The target was a STAS/SEC14 domain-containing protein from Flavobacteriaceae.

Target sequence: MPIIKKYHFGEISFHENYMIAVMNEGLSISLILNNELYGIARNHFKLKDFVYITHRKNSYSVDPNIYFEMSKIKNLIGFAVVLGDTIQIDNTDFERSFISIPFKAFNALEDATDWANDLCAK

Starting nanobody, numbered sequentially along its chain: DVQLVESGGGLVQPGGSLRLSCAASGFTISSYLMSWFRQAPGKEREFIGAIRPSDGTTYYADSEKGRFTISRDNSKNTLYLQMNSLRPEDTAVYYCAALEPRPSDDSPGKIYWGQGTLVTVSS

In silico complex, binder last:
């Protein structure tokens, strides 16, 4: 049974192998916010391998420095993007170039959660 | 194997310019995401900018937009950072980095770092 928590930046549901974040409209995802997200993930997953899934229902921007910081999180083993509307598709080609951990974009949430479970089972 | 060697650092006066080089070996720089970082004493490593392997598009951190230019010379397998209008707060060790393309969406890539070159901006 997933644990769902609301935050000032959006909503996160926590599952065994992954977390699903829905970020609020119009955010700028800074290094400060990213550090908060990492702290939240670490409290839940501790040392367990997990996948971060962002369900992009809303538009927001991301500081590219964040993608380089992902390599420092040893138990973050995948980054999944679930696309909402077509505008967000163009950003995933940019992100693919910067991300050093497993990364995949999906049109359906179920496909992303299946991918996350598959990565963690390996 | 893969090596990155930065050069061109040194002492420069405020308002001056400097061009850093990053000589790469063991891979072709046009196949990797090449980037510049810096680390000032007591601070975290800071992203400066990158050049995308597929089309050569350059990206810069907002704080460095307009003063720094990233370029590459594929025939020399060398990445460059042109720094203009230098300020004392630009004093740092400058690193180049190379991100190996991931073999698949399900696989990680490796990040390689150079040893760094020191830039000191002082009167």
């Amino acid at each position: 049974m997933p644990i769902i928590k609301k935050y000032h930046f959006g909503e996160i549901s926590f599952h065994e192998n992954y977390m699903i974040a829905v970020m609020n409209e119009g955010l700028s995802i800074s290094l400060i916010l990213n550090n908060e997200l990492y702290g939240i993930a670490r409290n839940h997953f501790k040392l367990k391998d997990f996948v971060y899934i962002t369900h992009r229902k809303n538009s927001y921007s991301v500081d590219p420095n964040i993608y380089f910081e992902m390599s420092k999180i040893k138990n973050l083993i995948g980054f999944a993007v679930v696309l909402g509307d077509t505008i967000q598709i163009d950003n995933t080609d940019f992100e693919r170039s910067f991300i050093s951990i497993p990364f995949k974009a999906f049109n359906a949430l179920e496909d992303a959660t299946d991918w996350a479970n598959d990565l963690c089972a390996k | 194997d893969v090596q990155l060697v930065e050069s061109g650092g040194g002492l420069v006066q405020p308002g001056g310019s400097l061009r850093l080089s990053c000589a790469a070996s063991g891979f072709t720089i046009s196949s990797y995401l090449m980037s510049w970082f810096r680390q000032a004493p007591g601070k975290e490593r800071e992203f400066i900018g990158a050049i995308r392997p597929s089309d050569g598009t350059t990206y810069y951190a907002d704080s460095e937009k307009g003063r720094f230019t990233i370029s590459r010379d594929n025939s020399k397998n060398t990445l460059y950072l042109q720094m203009n209008s230098l300020r004392p707060e630009d004093t740092a060790v400058y690193y180049c980095a190379a991100l190996e393309p991931r073999p698949s969406d399900d696989s990680p890539g490796k990040i390689y770092w150079g040893q760094g070159t020191l830039v000191t901006v002082s009167s």

All structures and binding outcomes here came from computed predictions, not from measurements.

## Candidate 1

R52M changed a CDR2 arginine that grazed target D93 and S97, and S104D changed a CDR3 serine with no lasting contact. The candidate ranked worse than the starting design. It could not be placed reliably on the target, so contacts offered no explanation.

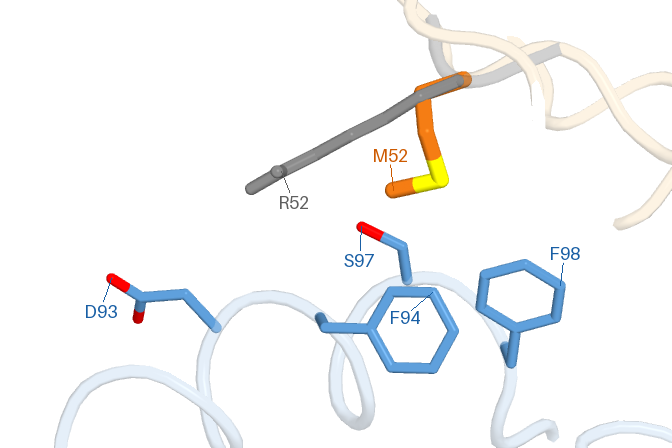
R52M overlaid on the earlier pose near target D93 and S97, with the old side chain gray, the new one orange and target residues blue. The close-ups each come from a single predicted structure, whose polar contacts are dashed; the discussion ignores those that don't recur across predictions.

## Candidate 2

D105S, S107D, P108G and G109E remodelled CDR3. Binder D105 had formed a salt bridge with target R96, binder S107 and P108 had lain against target P102, and binder G109 had shared a backbone hydrogen bond with target S100. The calculation disfavored the set. Its pose was uncertain, but removing a proline and relocating a glycine may have altered the loop's shape.

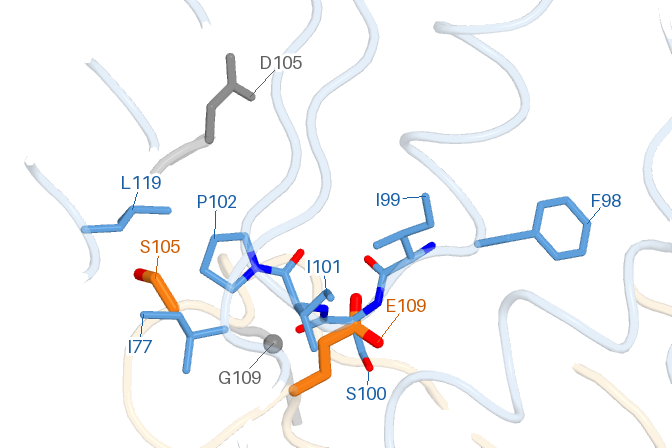
D105S and G109E overlaid on the earlier pose near target S100, I101 and P102.

## Candidate 3

R102F and D106L made two charged CDR3 residues hydrophobic. The arginine had hydrogen-bonded to the backbone of target I99, and the aspartate to target W115. The result was a predicted loss. No dependable pose emerged, perhaps because neither new side chain could supply those bonds.

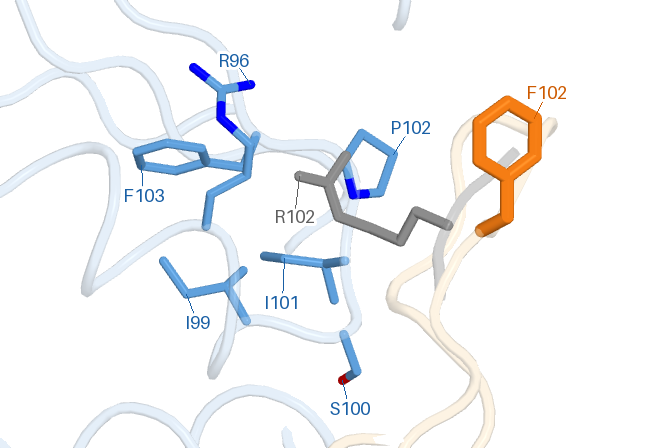
R102F superimposed on the earlier pose beside target R96, I99 and F103.

## Candidate 4

A50I and Y59F changed CDR2 residues that rested on target F98, while R102F and D106W replaced the hydrogen-bond partners of target I99 and W115. This combination ranked far worse. Its placement was unresolved, though crowding around target F98 may have compounded the removal of polar groups.

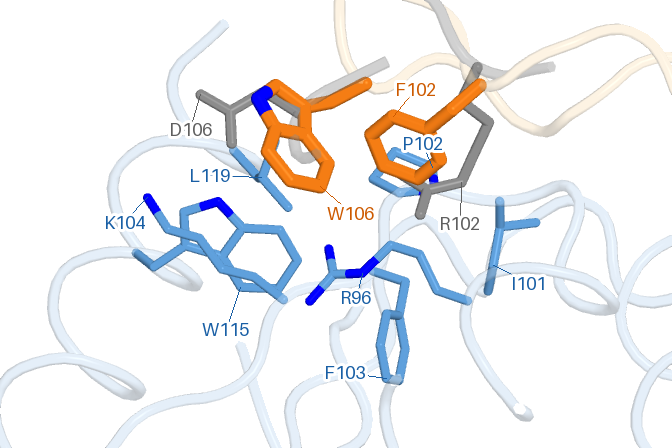
D106W and R102F overlaid on the earlier pose near target R96, F103 and W115.

## Candidate 5

S35T enlarged a CDR1 serine that brushed target F68, and R102F again removed the arginine bonded to target I99. A large predicted loss followed, with no reliable pose. The recurrence of R102F in losing candidates cast suspicion on it, although it had not been tested alone.

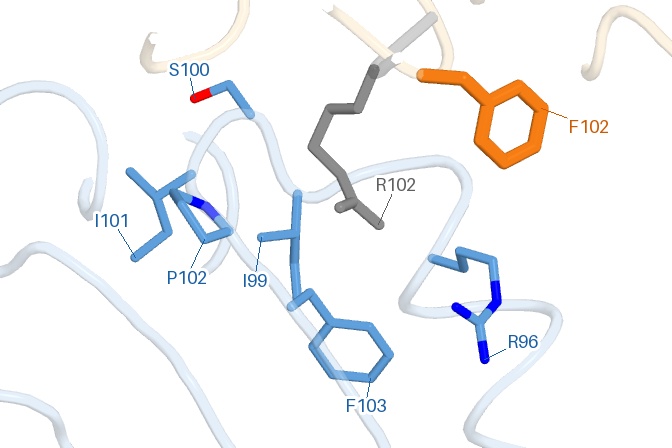
R102F set on the earlier pose beside target I99, S100 and F103.

## Candidate 6

R52P replaced the arginine lightly touching target D93 and S97, and D106S shortened the residue bonded to target W115. The pair ranked worse, and its contacts remained uncertain. Proline restricts the backbone and may have distorted CDR2, while serine may have fallen short of the tryptophan.

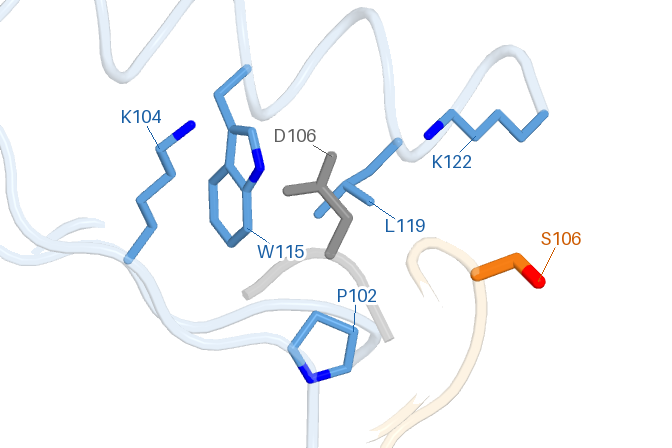
D106S overlaid on the earlier pose near target W115, L119 and K122.

## Candidate 7

Y59W enlarged the ring lying against target F94 and F98, and D106Q neutralized the partner of target W115. The candidate was disfavored by the calculation. Tryptophan might have fitted poorly against the phenylalanines, but without a trustworthy pose neither change could be singled out.

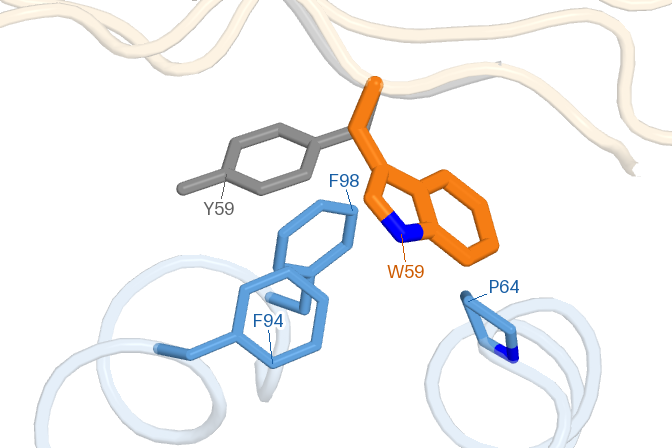
Y59W superimposed on the earlier pose beside target P64, F94 and F98.

## Candidate 8

L33I and R102K were conservative changes. The CDR1 leucine had touched target F68, S97 and F98, and the arginine had bonded to the backbone of target I99. Together they ranked worse and left the pose unsettled. Charge and hydrophobicity were largely preserved, suggesting that shape or hydrogen-bond geometry mattered.

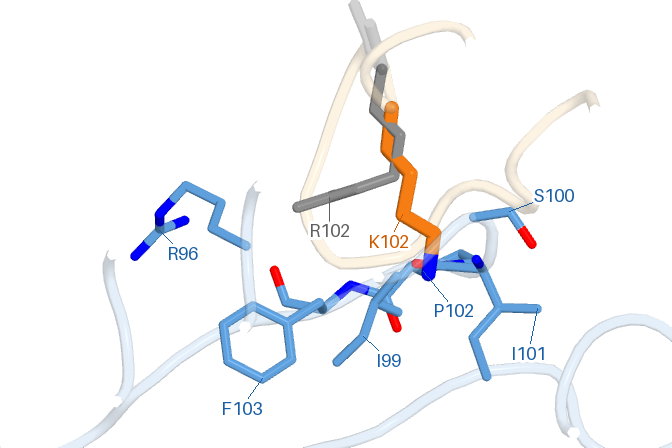
R102K overlaid on the earlier pose near target R96, I99 and S100.

## Candidate 9

R102P, D105V, S107M and G109T changed CDR3 residues that had met target I99, R96, P102 and S100, respectively. The calculation returned a loss and no clear placement. Removing two charged side chains while restricting the backbone plausibly spoiled the loop's fit.

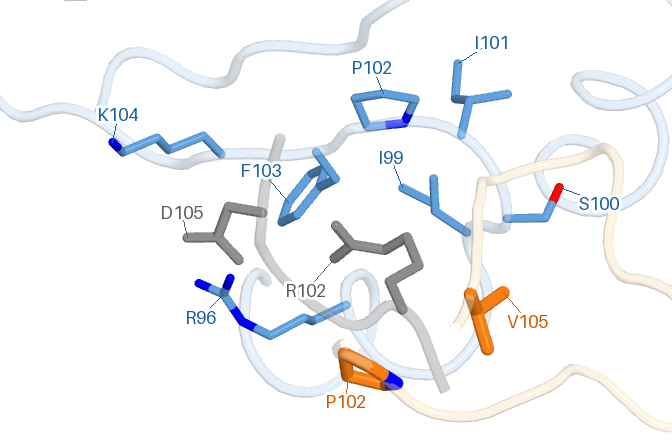
R102P and D105V set on the earlier pose near target R96, I99 and K104.

## Candidate 10

D106E lengthened the acid bonded to target W115, and G109S added a small side chain where the backbone paired with target S100. These changes were disfavored. The modelled arrangement was too uncertain to show why.

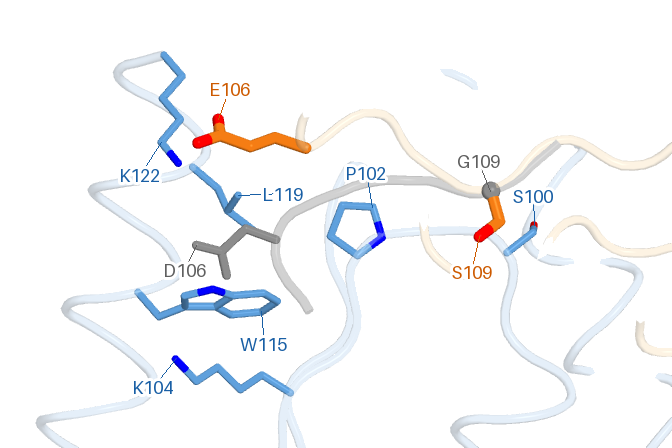
D106E and G109S overlaid on the earlier pose near target S100 and W115.

## Candidate 11

L99N made a residue resting on target F98 and S100 polar, and R102P removed the arginine bonded to target I99. The candidate ranked worse, leaving the starting nanobody as the best design so far. No firm pose was found, possibly because both hydrophobic packing and a hydrogen-bond donor had been sacrificed.

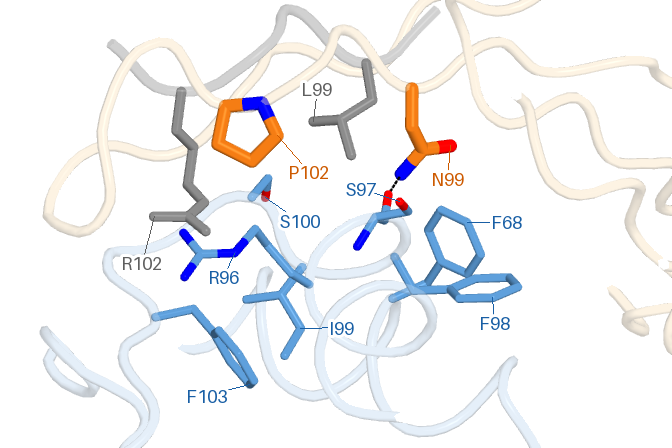
R102P and L99N near target F98, I99 and S100.

## Candidate 12

L33S shrank the leucine against target F68, S97 and F98. G109R added a long side chain where only the backbone had bonded to target S100. The pair ranked better and became the best design so far.

Binder S33 hydrogen-bonded to the backbone of target S97 and still touched target F98. Binder R109 kept the backbone pairing and added bonds to the backbone of target R96, S97 and I99. These residues lay around the end of a helix, where exposed carbonyls can welcome a positively charged donor. Elsewhere, binder R102 bonded to the backbone of target R96, binder R52 formed a salt bridge with target D93, and binder D105 lost its bridge to target R96. The new backbone bonds probably helped, though neither change was isolated.

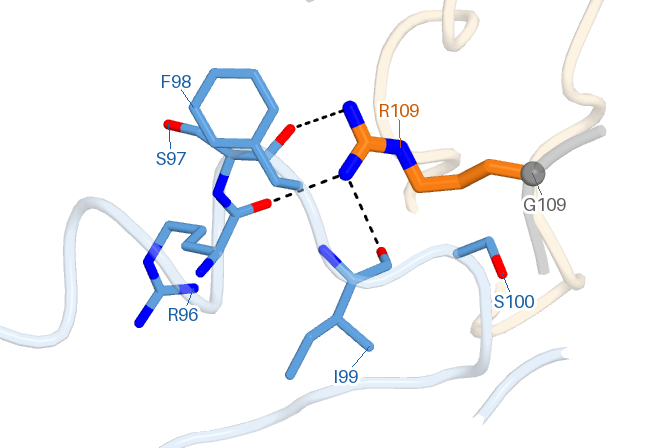
G109R beside target R96, S97, I99 and S100.

## Candidate 13

S33L and R109G reverted the two residues bonded to the backbone of target S97. R52M removed the charge paired with target D93, and G56D changed a CDR2 position without stable contacts. The candidate ranked far worse than the best design so far. The pose shifted, and the side-chain hydrogen bonds from binder positions 33 and 109 disappeared, probably explaining much of the loss. Binder M52 merely touched target S97, and binder D56 found no partner.

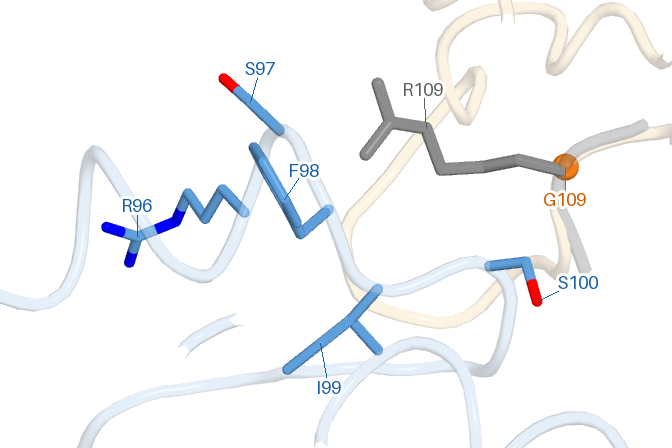
R109G beside target R96, S97, I99 and S100.

## Candidate 14

R52N shortened the arginine that touched target S97 and formed a salt bridge with target D93. P103E changed a CDR3 residue with no persistent contact. The calculation favored the pair, and both were carried forward.

Binder N52 hydrogen-bonded to target S97, so the salt bridge appeared dispensable. Binder E103 made no steady contact, but its neighbors D105 and D106 gained contacts with target F103, K104 and L119. Removing the proline may have let the loop settle differently.

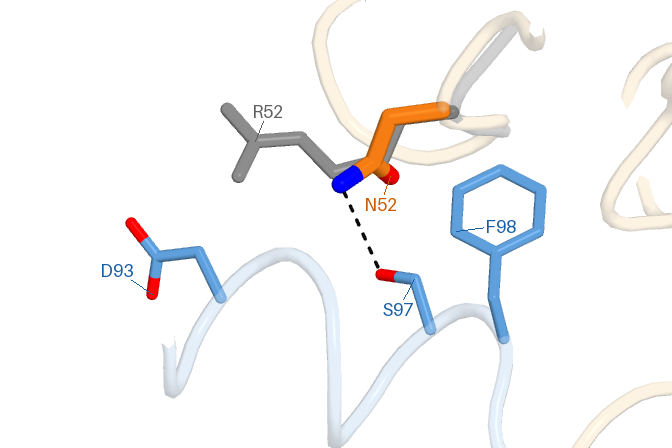
R52N near target D93, S97 and F98.

## Candidate 15

S33F replaced the serine bonded to target S97, and Y59V removed the ring against target F94 and F98. The predicted loss was large. Binder F33 touched both phenylalanines but lacked the hydrogen bond, while binder V59 and A50 lost contact with target F98. Binder F47 also lost target F68 and F94 while gaining target F98, suggesting that the redistributed bulk upset packing across the aromatic patch.

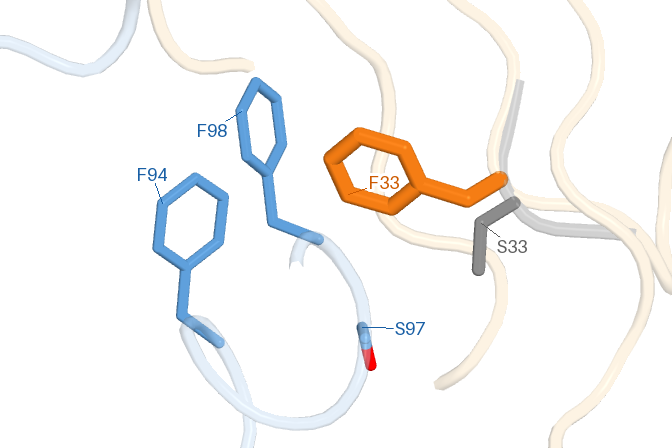
S33F beside target F94, S97 and F98.

## Candidate 16

S33L and N52I replaced two hydrogen-bond partners of target S97. S107T changed a residue skimming target S100 to P102, and R109K changed the arginine at the target's helix end. This set ranked worse than the best design so far. Binder L33 and I52 made only packing contacts, and binder K109 still bonded to the backbone of target R96 and S97 but missed I99. Added hydrophobic contact apparently did not repay the lost hydrogen bonds.

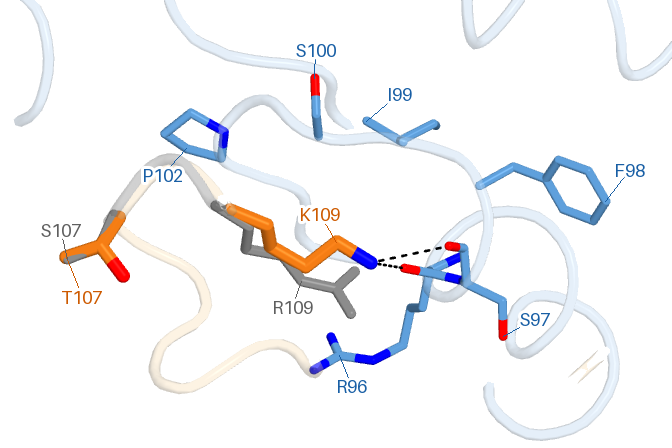
R109K and S107T near target R96, S97, I99 and P102.

## Candidate 17

N52S, D106Q, S107T and I111T were made together. Binder N52 had bonded to target S97, and binder D106 had engaged target W115, L119 and, through a salt bridge, K122. Binder S107 had made only glancing contact, and binder I111 no steady one. The result was a predicted gain, and all four changes were kept.

Binder Q106 lay against target L119 and hydrogen-bonded to target K122, while binder S52, T107 and T111 touched the target only lightly. Binder D105 gained a salt bridge with target K104 and a hydrogen bond to target W115, a redistribution that may have helped. D106Q had also appeared in the disfavored candidate 7, so any benefit either depended on context or had been masked there.

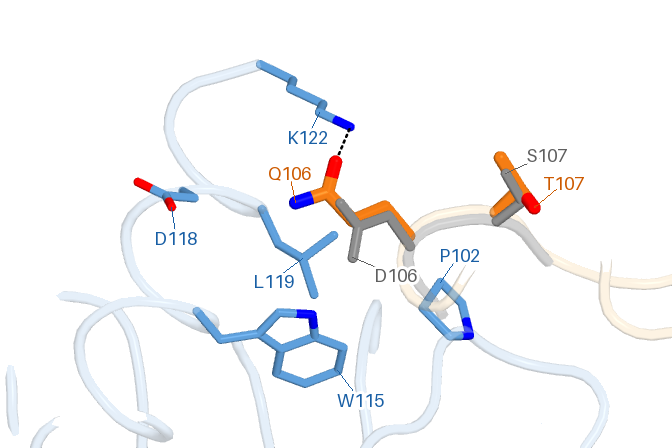
D106Q and S107T near target P102, W115, L119 and K122.

## What the predictions favored

Candidate 17 was the best design overall, ranking far better than the start with a confidently predicted interface. It carried L33S, R52S, P103E, D106Q, S107T, G109R and I111T.

Final sequence: DVQLVESGGGLVQPGGSLRLSCAASGFTISSYSMSWFRQAPGKEREFIGAISPSDGTTYYADSEKGRFTISRDNSKNTLYLQMNSLRPEDTAVYYCAALEPRESDQTPRKTYWGQGTLVTVSS

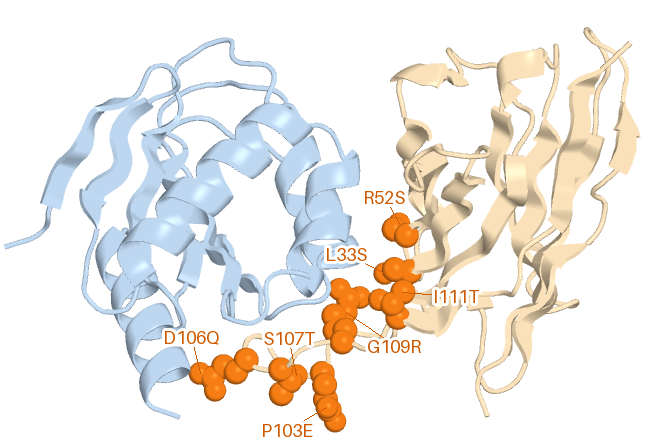
The whole final complex, with the target pale blue, the binder pale orange and side chains that differ from the start as orange spheres.

The predictions favored a binder that covered the target's aromatic patch of F68, F94 and F98. The binder did so with rings at F37, F47 and Y59, a small side chain at A50 and an aliphatic one at L99.

They also favored hydrogen bonds to the target backbone from R96 to I101, supplied by a small serine at binder position 33 and arginines at 102 and 109. Farther along CDR3, binder P108 rested on target P102, and an acid at binder position 105 and a polar residue at 106 engaged target K104, W115, L119 and K122. Binder position 52 accepted short polar residues, and salt bridges to target D93 and R96 appeared unnecessary.

The choices to avoid in the binder, by these predictions, were replacing R102 or Y59, giving up arginine at 109, and placing hydrophobic residues at 33 or 52. Because every candidate combined changes, each of these preferences remained an inference.